Minibinder design against a Methanotrichaceae thioredoxin

The target is a thioredoxin from Methanotrichaceae, a member of a family of small proteins known for thiol-disulfide exchange.

Target sequence: MRSQDERAAFPEVVLTEFYTEACGFCREEAMILEELAEVFARKVEFRRIDAQVEGRLAEEQVVFNVPTLILERDGELVERFNGFVAGERLERAIRDALR

Starting binder, 78 residues: QKKSKKKKLSYKELTKEEREILKQLEKYLKKEGNGKVSVKVVEDDKGEIIFEILDEKGNVIFALKRETVVRILKKLKQ

Folding the sequences together gives this model.
Amino acid sequence: MRSQDERAAFPEVVLTEFYTEACGFCREEAMILEELAEVFARKVEFRRIDAQVEGRLAEEQVVFNVPTLILERDGELVERFNGFVAGERLERAIRDALR
Amino acid sequence: QKKSKKKKLSYKELTKEEREILKQLEKYLKKEGNGKVSVKVVEDDKGEIIFEILDEKGNVIFALKRETVVRILKKLKQ
């Protein structure tokens, strides 16, 4: 009974990067996200979505440019970053969202 | 007609409606972006109008069909 309810410990904070393969800053952002995933293991879900492949998802999030990062908590928008974002700025935003 | 080669459309080759779409897209990118990107309009070999987003070096980093840009711009007005 109680083990199934531990899905409630599922990460409530999600950071999504929309990228494309041709985007150089997106590759730099991906390296930063990899580091942050180590720092925030189990606490934050990191997603990377190819905006050219997942055009509908990108359209729904009003993605005209890449990278675009969307930070959510419990499915609600916390902060949106248009363009490349430095790791210290992302880390601060994530820590704030976790509170 | 050129395969995978897209014909760049100059501003004067755009329709009045396409010019308006381009202006709105450029305005949004300038307002929302922290990087410097530009927009190029091309016509592909099927006659479809594509809005290409370019980085500072001129590389196409993202491409959007005309109807997609129109739908997104409509969302922004609401």
């Amino acid at each position: 009974m109680r083990s199934q309810d531990e899905r409630a410990a599922f990460p409530e904070v999600v950071l999504t990067e929309f990228y494309t393969e041709a985007c150089g800053f997106c590759r730099e952002e991906a390296m930063i996200l990899e580091e942050l995933a180590e720092v925030f293991a189990r606490k934050v879900e990191f997603r990377r979505i190819d905006a050219q492949v997942e055009g509908r998802l990108a359209e729904e999030q009003v993605v005209f440019n890449v990278p675009t990062l969307i930070l959510e908590r419990d499915g609600e928008l916390v902060e949106r970053f248009n363009g490349f974002v430095a790791g210290e700025r992302l880390e601060r935003a994530i820590r704030d969202a976790l509170r | 007609q050129k395969k995978s080669k897209k014909k760049k459309l100059s501003y004067k080759e755009l329709t009045k409606e396409e010019r308006e779409i381009l202006k709105q897209l450029e305005k949004y990118l300038k307002k929302e972006g922290n990087g410097k990107v530009s927009v190029k309009v091309v016509e592909d070999d099927k006659g479809e109008i594509i809005f290409e987003i370019l980085d500072e070096k001129g590389n196409v980093i993202f491409a959007l069909k005309r109807e997609t840009v129109v739908r997104i711009l409509k969302k922004l007005k609401q």

The site centres on the target's V62 to V66 loop. Around it lie loop residues T20, A22, C23, A51, Q52 and G83, the helical stretch A58 to E60, and strand residues R80 and N82. The starting binder meets this surface with its third strand and both helices. All structures and binding outcomes here are computed predictions, and none comes from an assay. Each candidate is compared with the parent, the best design up to that point.

The candidate with K40Q/L64I is predicted to bind better than the starting design. Binder position 40, on the first strand, has no steady contact with the target as lysine or glutamine. Position 64, on the third strand, rests against target F64 as leucine or isoleucine. Isoleucine's branching near the backbone generally suits strands, which may help, but the contacts do not explain the gain and neither edit is tested alone. Both are carried forward.

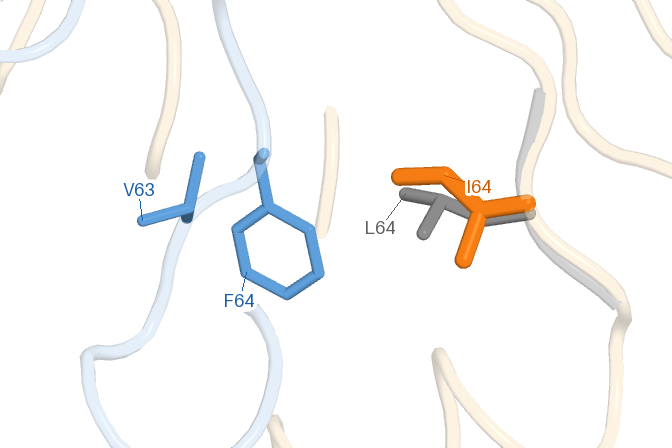
L64I beside target V63 and F64, with the old side chain in gray, the new one in orange and target residues in blue. Here and below, any dashes link polar atoms that lie close in one sampled model; the text goes by what most predictions agree on, which may be fewer bonds.

I61L makes a poorer predicted binder. In the parent, I61 on the third strand forms a backbone hydrogen bond to target T20 and lies against target C23 and V66. Leucine keeps T20 and C23 but loses V66. The two side chains are equal in size and similarly hydrophobic, so the position of the branch probably matters here. I61 stays.

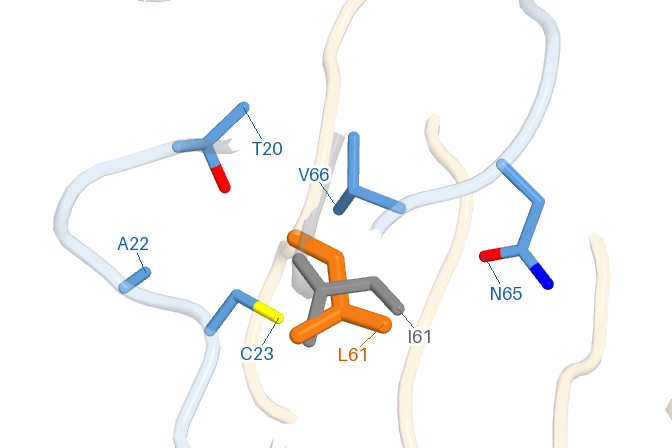
I61L near target T20, C23 and V66.

With T68N/R71Y, the candidate is predicted to bind far worse. Both positions are on the binder's second helix, facing target E59. N68 only grazes the glutamate that threonine sat against, while Y71 keeps contact but cannot form arginine's salt bridge. Other contacts shift too, with binder I72 leaving target E59 and binder F62 leaving target T20. The helix may be seated less well, though the loss cannot be assigned to either edit.

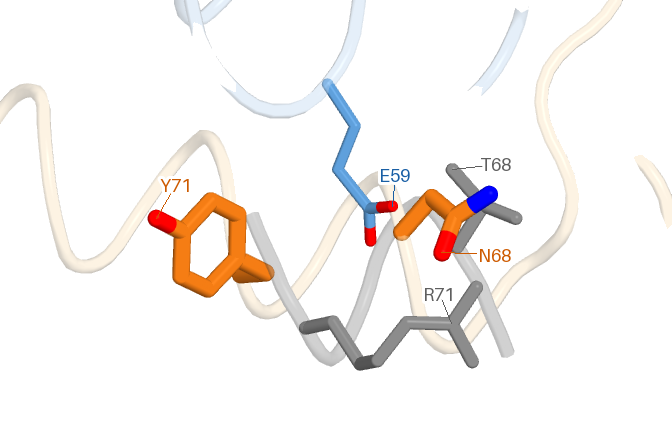
T68N and R71Y beside target E59.

F62W/L76Q also gives a much poorer predicted binder. Binder F62, on the third strand, nestles among target T20, A51, Q52, V63, F64 and V66. Tryptophan retains these neighbours and reaches target A58 and N65 as well. On the second helix, Q76 gives up leucine's hydrophobic contact with target V62. Crowding by the larger ring, loss of that contact, or both could be responsible; touching more of the target is no guarantee of a better fit.

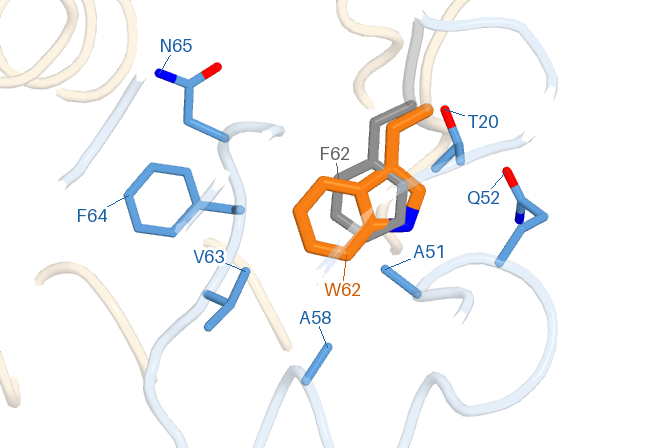
F62W among target T20, A51, Q52, A58, V63, F64 and N65.

The F62L/L73P candidate is predicted to bind far worse than the parent. No reliable bound arrangement emerges, so its contacts cannot be read. The edits shrink the side chain in the pocket around target A51 and V63 and replace a leucine that touches target F64. Proline lacks the backbone NH needed for helical hydrogen bonding, so disruption of the second helix is a plausible cause, though this pair does not isolate it.

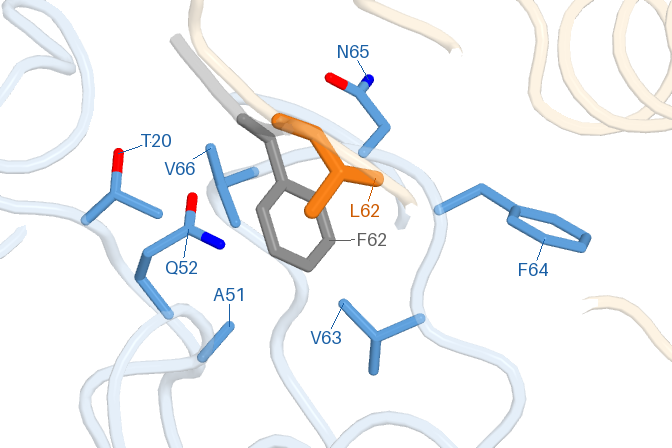
F62L laid onto the parent's pose, near target T20, A51, Q52, V63 and F64.

N34W/K75N is likewise a far poorer predicted binder. Here too the model cannot place the binder with confidence. In the parent, loop residue N34 only brushes target N82, G83 and F84, and K75 on the second helix only brushes target E59 and E60. Such light contacts do not explain the result. A bulky ring may not fit the loop, or asparagine may weaken the helix.

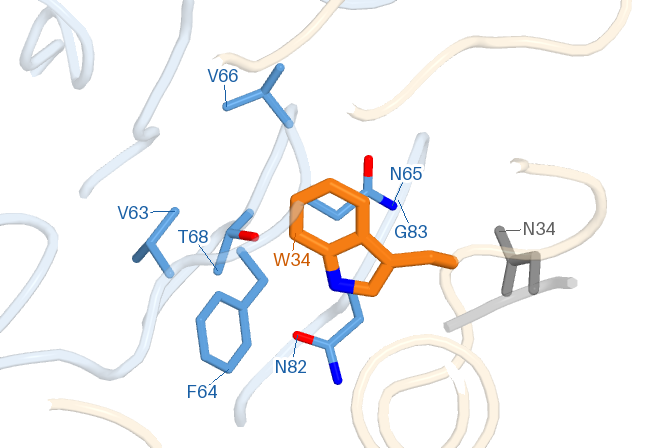
N34W laid onto the parent's pose, near target N65, N82 and G83.

I72M yields a better predicted binder. From the second helix, isoleucine touches target E59, V62 and F64. Methionine keeps these and adds target V63, while binder K75 settles against target V62. The longer, flexible, nonpolar side chain probably follows the surface of the target loop more closely. This candidate becomes the parent, now carrying K40Q/L64I/I72M.

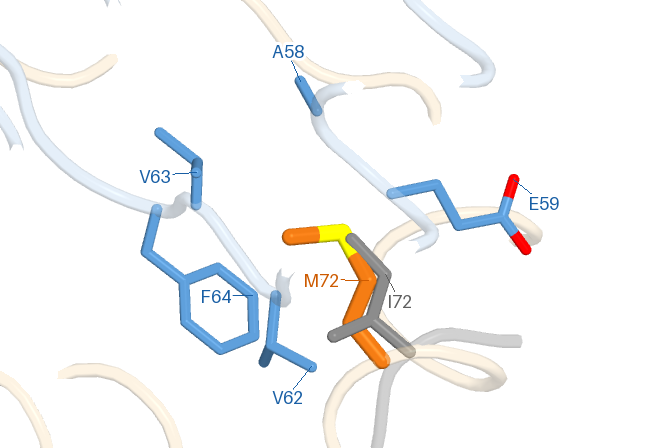
I72M beside target A58, E59, V62, V63 and F64.

A63Q leaves predicted binding about the same. This third-strand position hydrogen bonds to target Q52 through its backbone, which glutamine does as well as alanine. That may be why the longer side chain adds nothing. Binder E32 loses its packing against target N82 without evident cost, and the parent is kept.

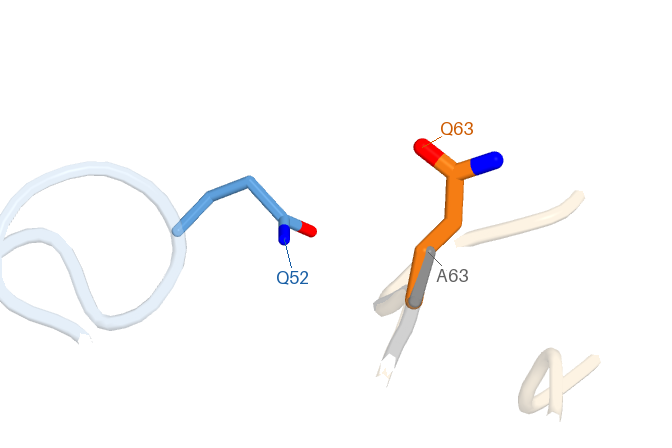
A63Q beside target Q52.

The N34T candidate is predicted to bind about as well as the parent. In the current parent, binder N34 lies against target N65 and hydrogen bonds to it. Threonine gives this up and leans on target N82 instead. The loop seems able to trade one modest contact for another, and the edit is not kept.

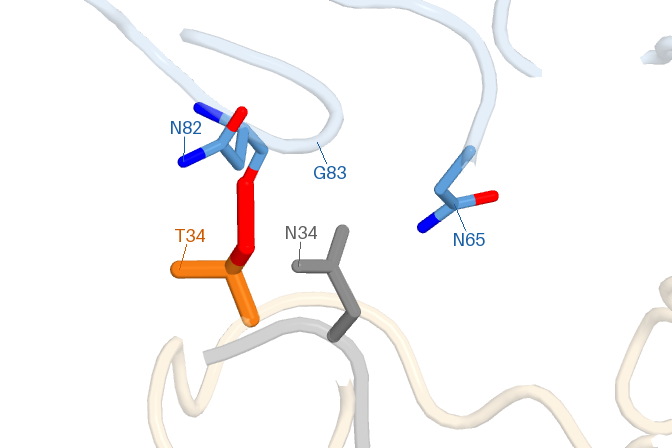
N34T near target N65, N82 and G83.

K16P/G35N is neither a better nor a poorer predicted binder. Position 16, in the binder's first helix, stays clear of the target. In the loop, where glycine had no steady contact, N35 meets target F25 and hydrogen bonds to the backbone of target F84. Binder N34 meanwhile moves from target N65 to N82 and G83. The gains and losses may cancel, and the parent stands.

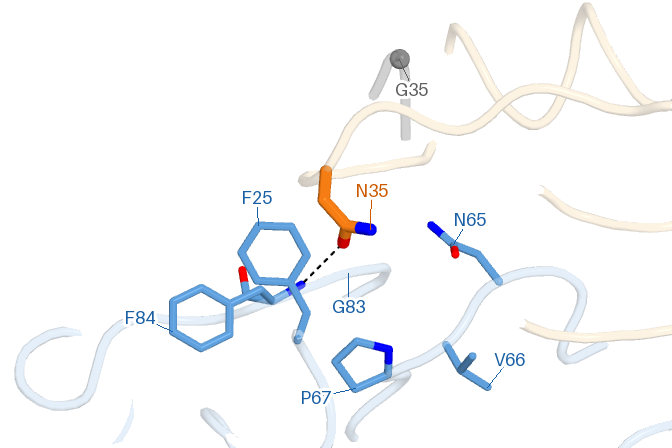
G35N near target F25, N65, G83 and F84, with the old binder laid onto the new pose.

With K8V, predicted binding is essentially unchanged. This binder loop position makes no steady contact as lysine or valine, so removing its charge offers the interface nothing obvious. K8 is retained.

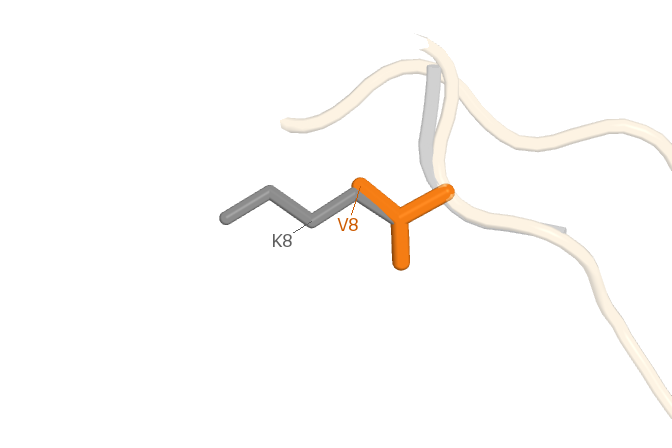
K8V, with no target residue close enough to be drawn.

N59Q/F62L is predicted to bind on a par with the parent. Binder Q59 reaches from a loop to target A22, which asparagine did not steadily touch. L62 keeps only target F64 from phenylalanine's broad set of neighbours, and binder L29 now meets F64 too. A smaller hydrophobic residue can therefore serve at position 62, at least in this combination. That points toward proline as the trouble in F62L/L73P, although the parents differ. Neither edit is adopted.

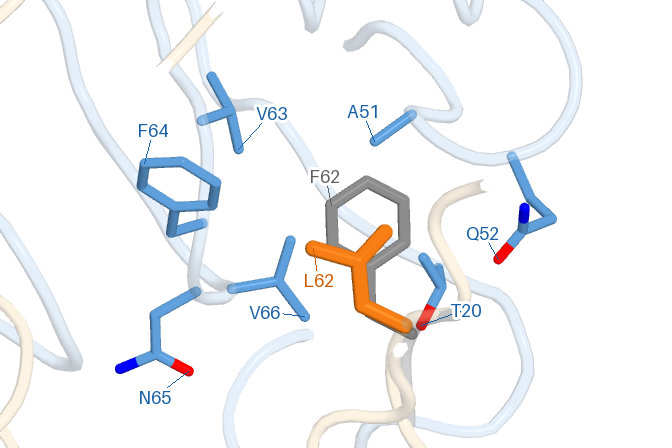
F62L among target T20, A51, Q52, V63 and F64.

The F62K/A63E candidate is predicted to bind worse. Of the target residues around phenylalanine, K62 touches only A51, while E63 preserves the backbone hydrogen bond to target Q52. Binder E32 also loses its hold on target N82. Since leucine shed contacts without a penalty, a charge in this largely nonpolar pocket is a likelier problem than lost contact alone, though A63E may contribute. The parent remains.

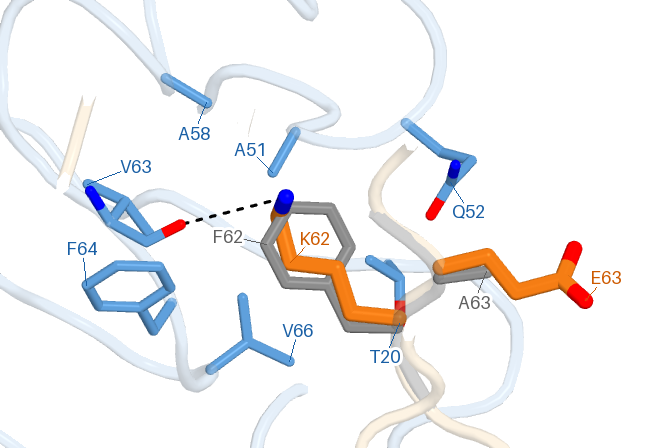
F62K and A63E near target T20, A51, Q52, V63 and F64.

E32N/F62D produces a far poorer predicted binder. On the first helix, E32 lies against target N82 and hydrogen bonds to it, whereas N32 holds it only through a backbone hydrogen bond. D62 replaces all of the ring's packing with a hydrogen bond to target Q52. That bond probably cannot repay the cost of putting a carboxylate among hydrophobic groups, but the two edits share the result.

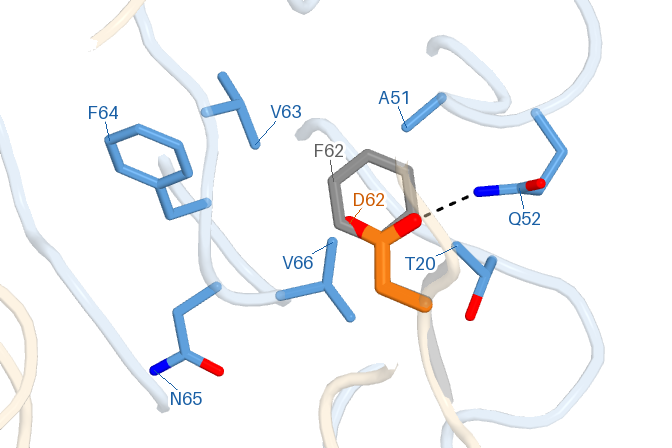
F62D among target T20, A51, Q52, V63 and F64.

G35N on its own is predicted to bind much as the parent does. Unlike glycine, the asparagine touches target F25 and hydrogen bonds to the backbone of target V66 and F84. Binder N34 again leaves target N65, this time for the backbone of F84. New hydrogen bonds may gain little here because they replace bonds to water and displace an existing contact. G35 stays.

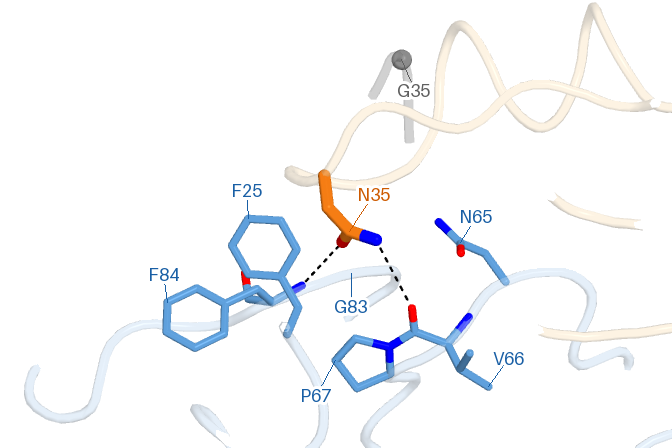
G35N near target F25, N65, V66 and F84, with the old binder laid onto the new pose.

G33S makes no real difference to predicted binding. Serine gives this previously unengaged loop position a hydrogen bond to target N65, while binder N34 loses its own. The target asparagine appears simply to change partners, and the edit is dropped.

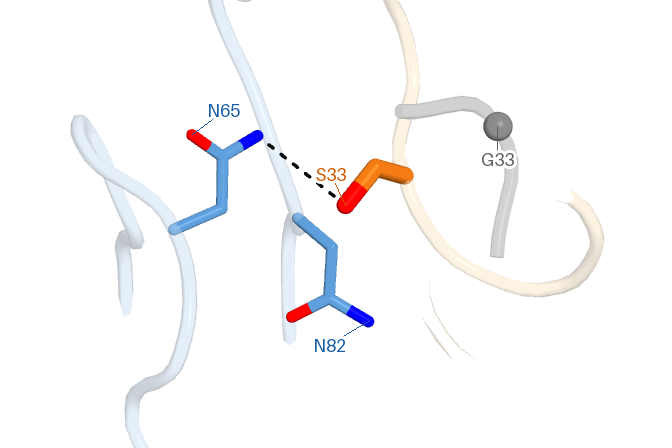
G33S near target N65 and N82.

N59Q alone is an equally good predicted binder, within the rough limits of the comparison. The longer side chain only skims target A22, which asparagine did not steadily reach. This suggests that it was not hiding a large penalty from F62L in the earlier pair. The parent is unchanged.

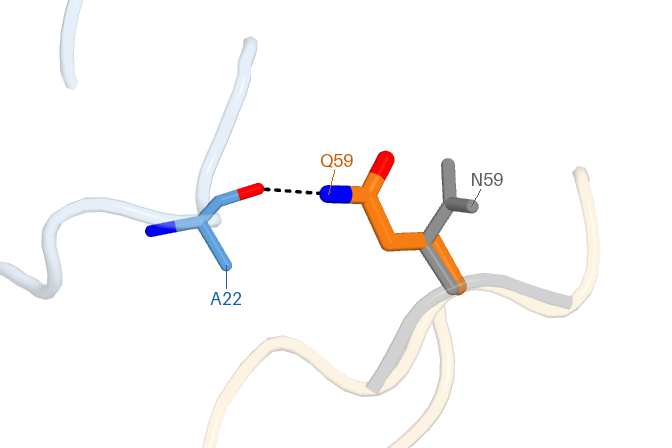
N59Q beside target A22.

With L29R/F62Y, the binder is predicted to bind worse. Position 29, on the first helix, makes only glancing contact with target F64 and N65 as either residue. Y62 loses target Q52, gains N65 and V66, and hydrogen bonds to the backbone of V63, while binder N34 and V37 lose target N65. The hydroxyl may shift the ring unfavourably, or arginine may disturb the binder's own packing. The pair leaves this open and is not kept.

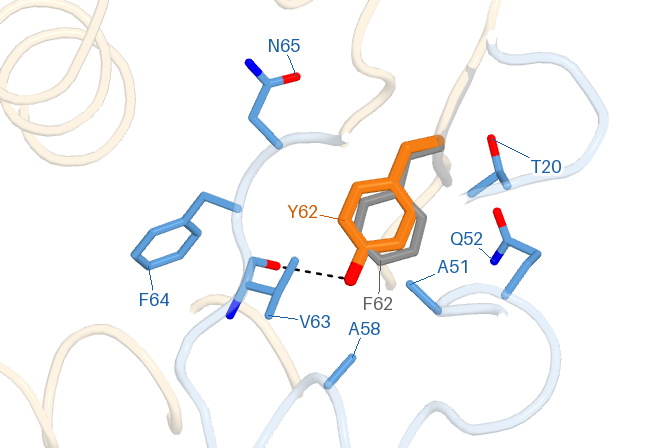
F62Y among target T20, A51, Q52, V63, F64 and N65.

The R71T candidate is predicted to bind about the same as the parent. Threonine still touches target E59 but forms no salt bridge. Binder L76 gains target F64, and binder N34 loses target N65. The salt bridge thus seems dispensable, and its loss alone is unlikely to explain T68N/R71Y, where tyrosine's bulk or the edit at 68 may matter more. R71 is retained.

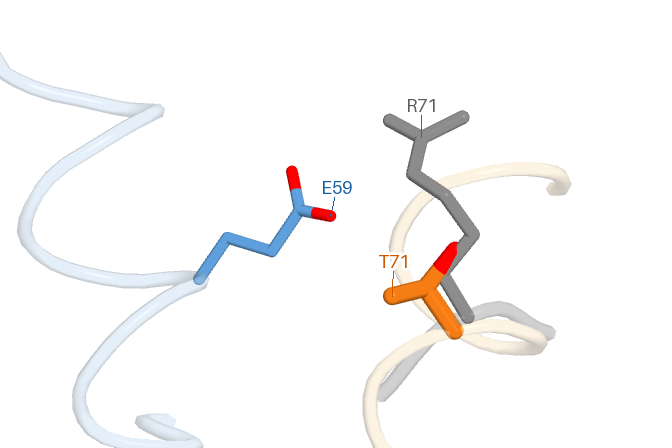
R71T beside target E59.

The best design overall carries K40Q/L64I/I72M. It is predicted to bind far better than the starting design, and its interface is modelled with confidence.

Final sequence: QKKSKKKKLSYKELTKEEREILKQLEKYLKKEGNGKVSVQVVEDDKGEIIFEILDEKGNVIFAIKRETVVRMLKKLKQ

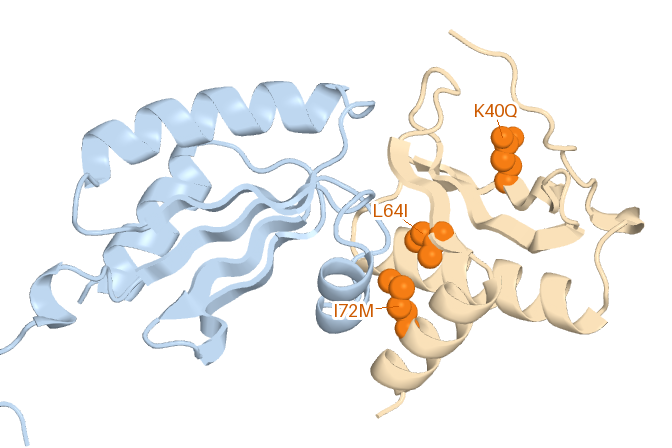
The final complex, with the target in pale blue, the binder in pale orange and side chains that differ from the start as orange spheres.

The predictions favor close hydrophobic cover of the target's V62 to V66 loop. Target F64 is the hub, surrounded by binder L25, Y28, F62, I64, M72 and L73, while binder K75 and L76 cover target V62. The clearest single-edit preferences are methionine over isoleucine at binder position 72, where it reaches target V63, and isoleucine over leucine at 61, where it reaches target V66. Position 62 appears to want a nonpolar side chain of moderate size, phenylalanine or possibly leucine. Backbone hydrogen bonds from binder positions 61 and 63 to target T20 and Q52 hold the third strand alongside.

The polar rim is more forgiving in the predictions. The salt bridge to target E59 can be given up, and new hydrogen bonds from binder positions 33 to 35 bring no net gain. The changes to avoid are charges or larger rings at binder position 62, proline in the second helix, a polar residue at 76, and bulky aromatics at 34 or 71. Each of these appears only alongside another edit, so the poorer predicted binding is firm for the pairs and an inference for the individual residues.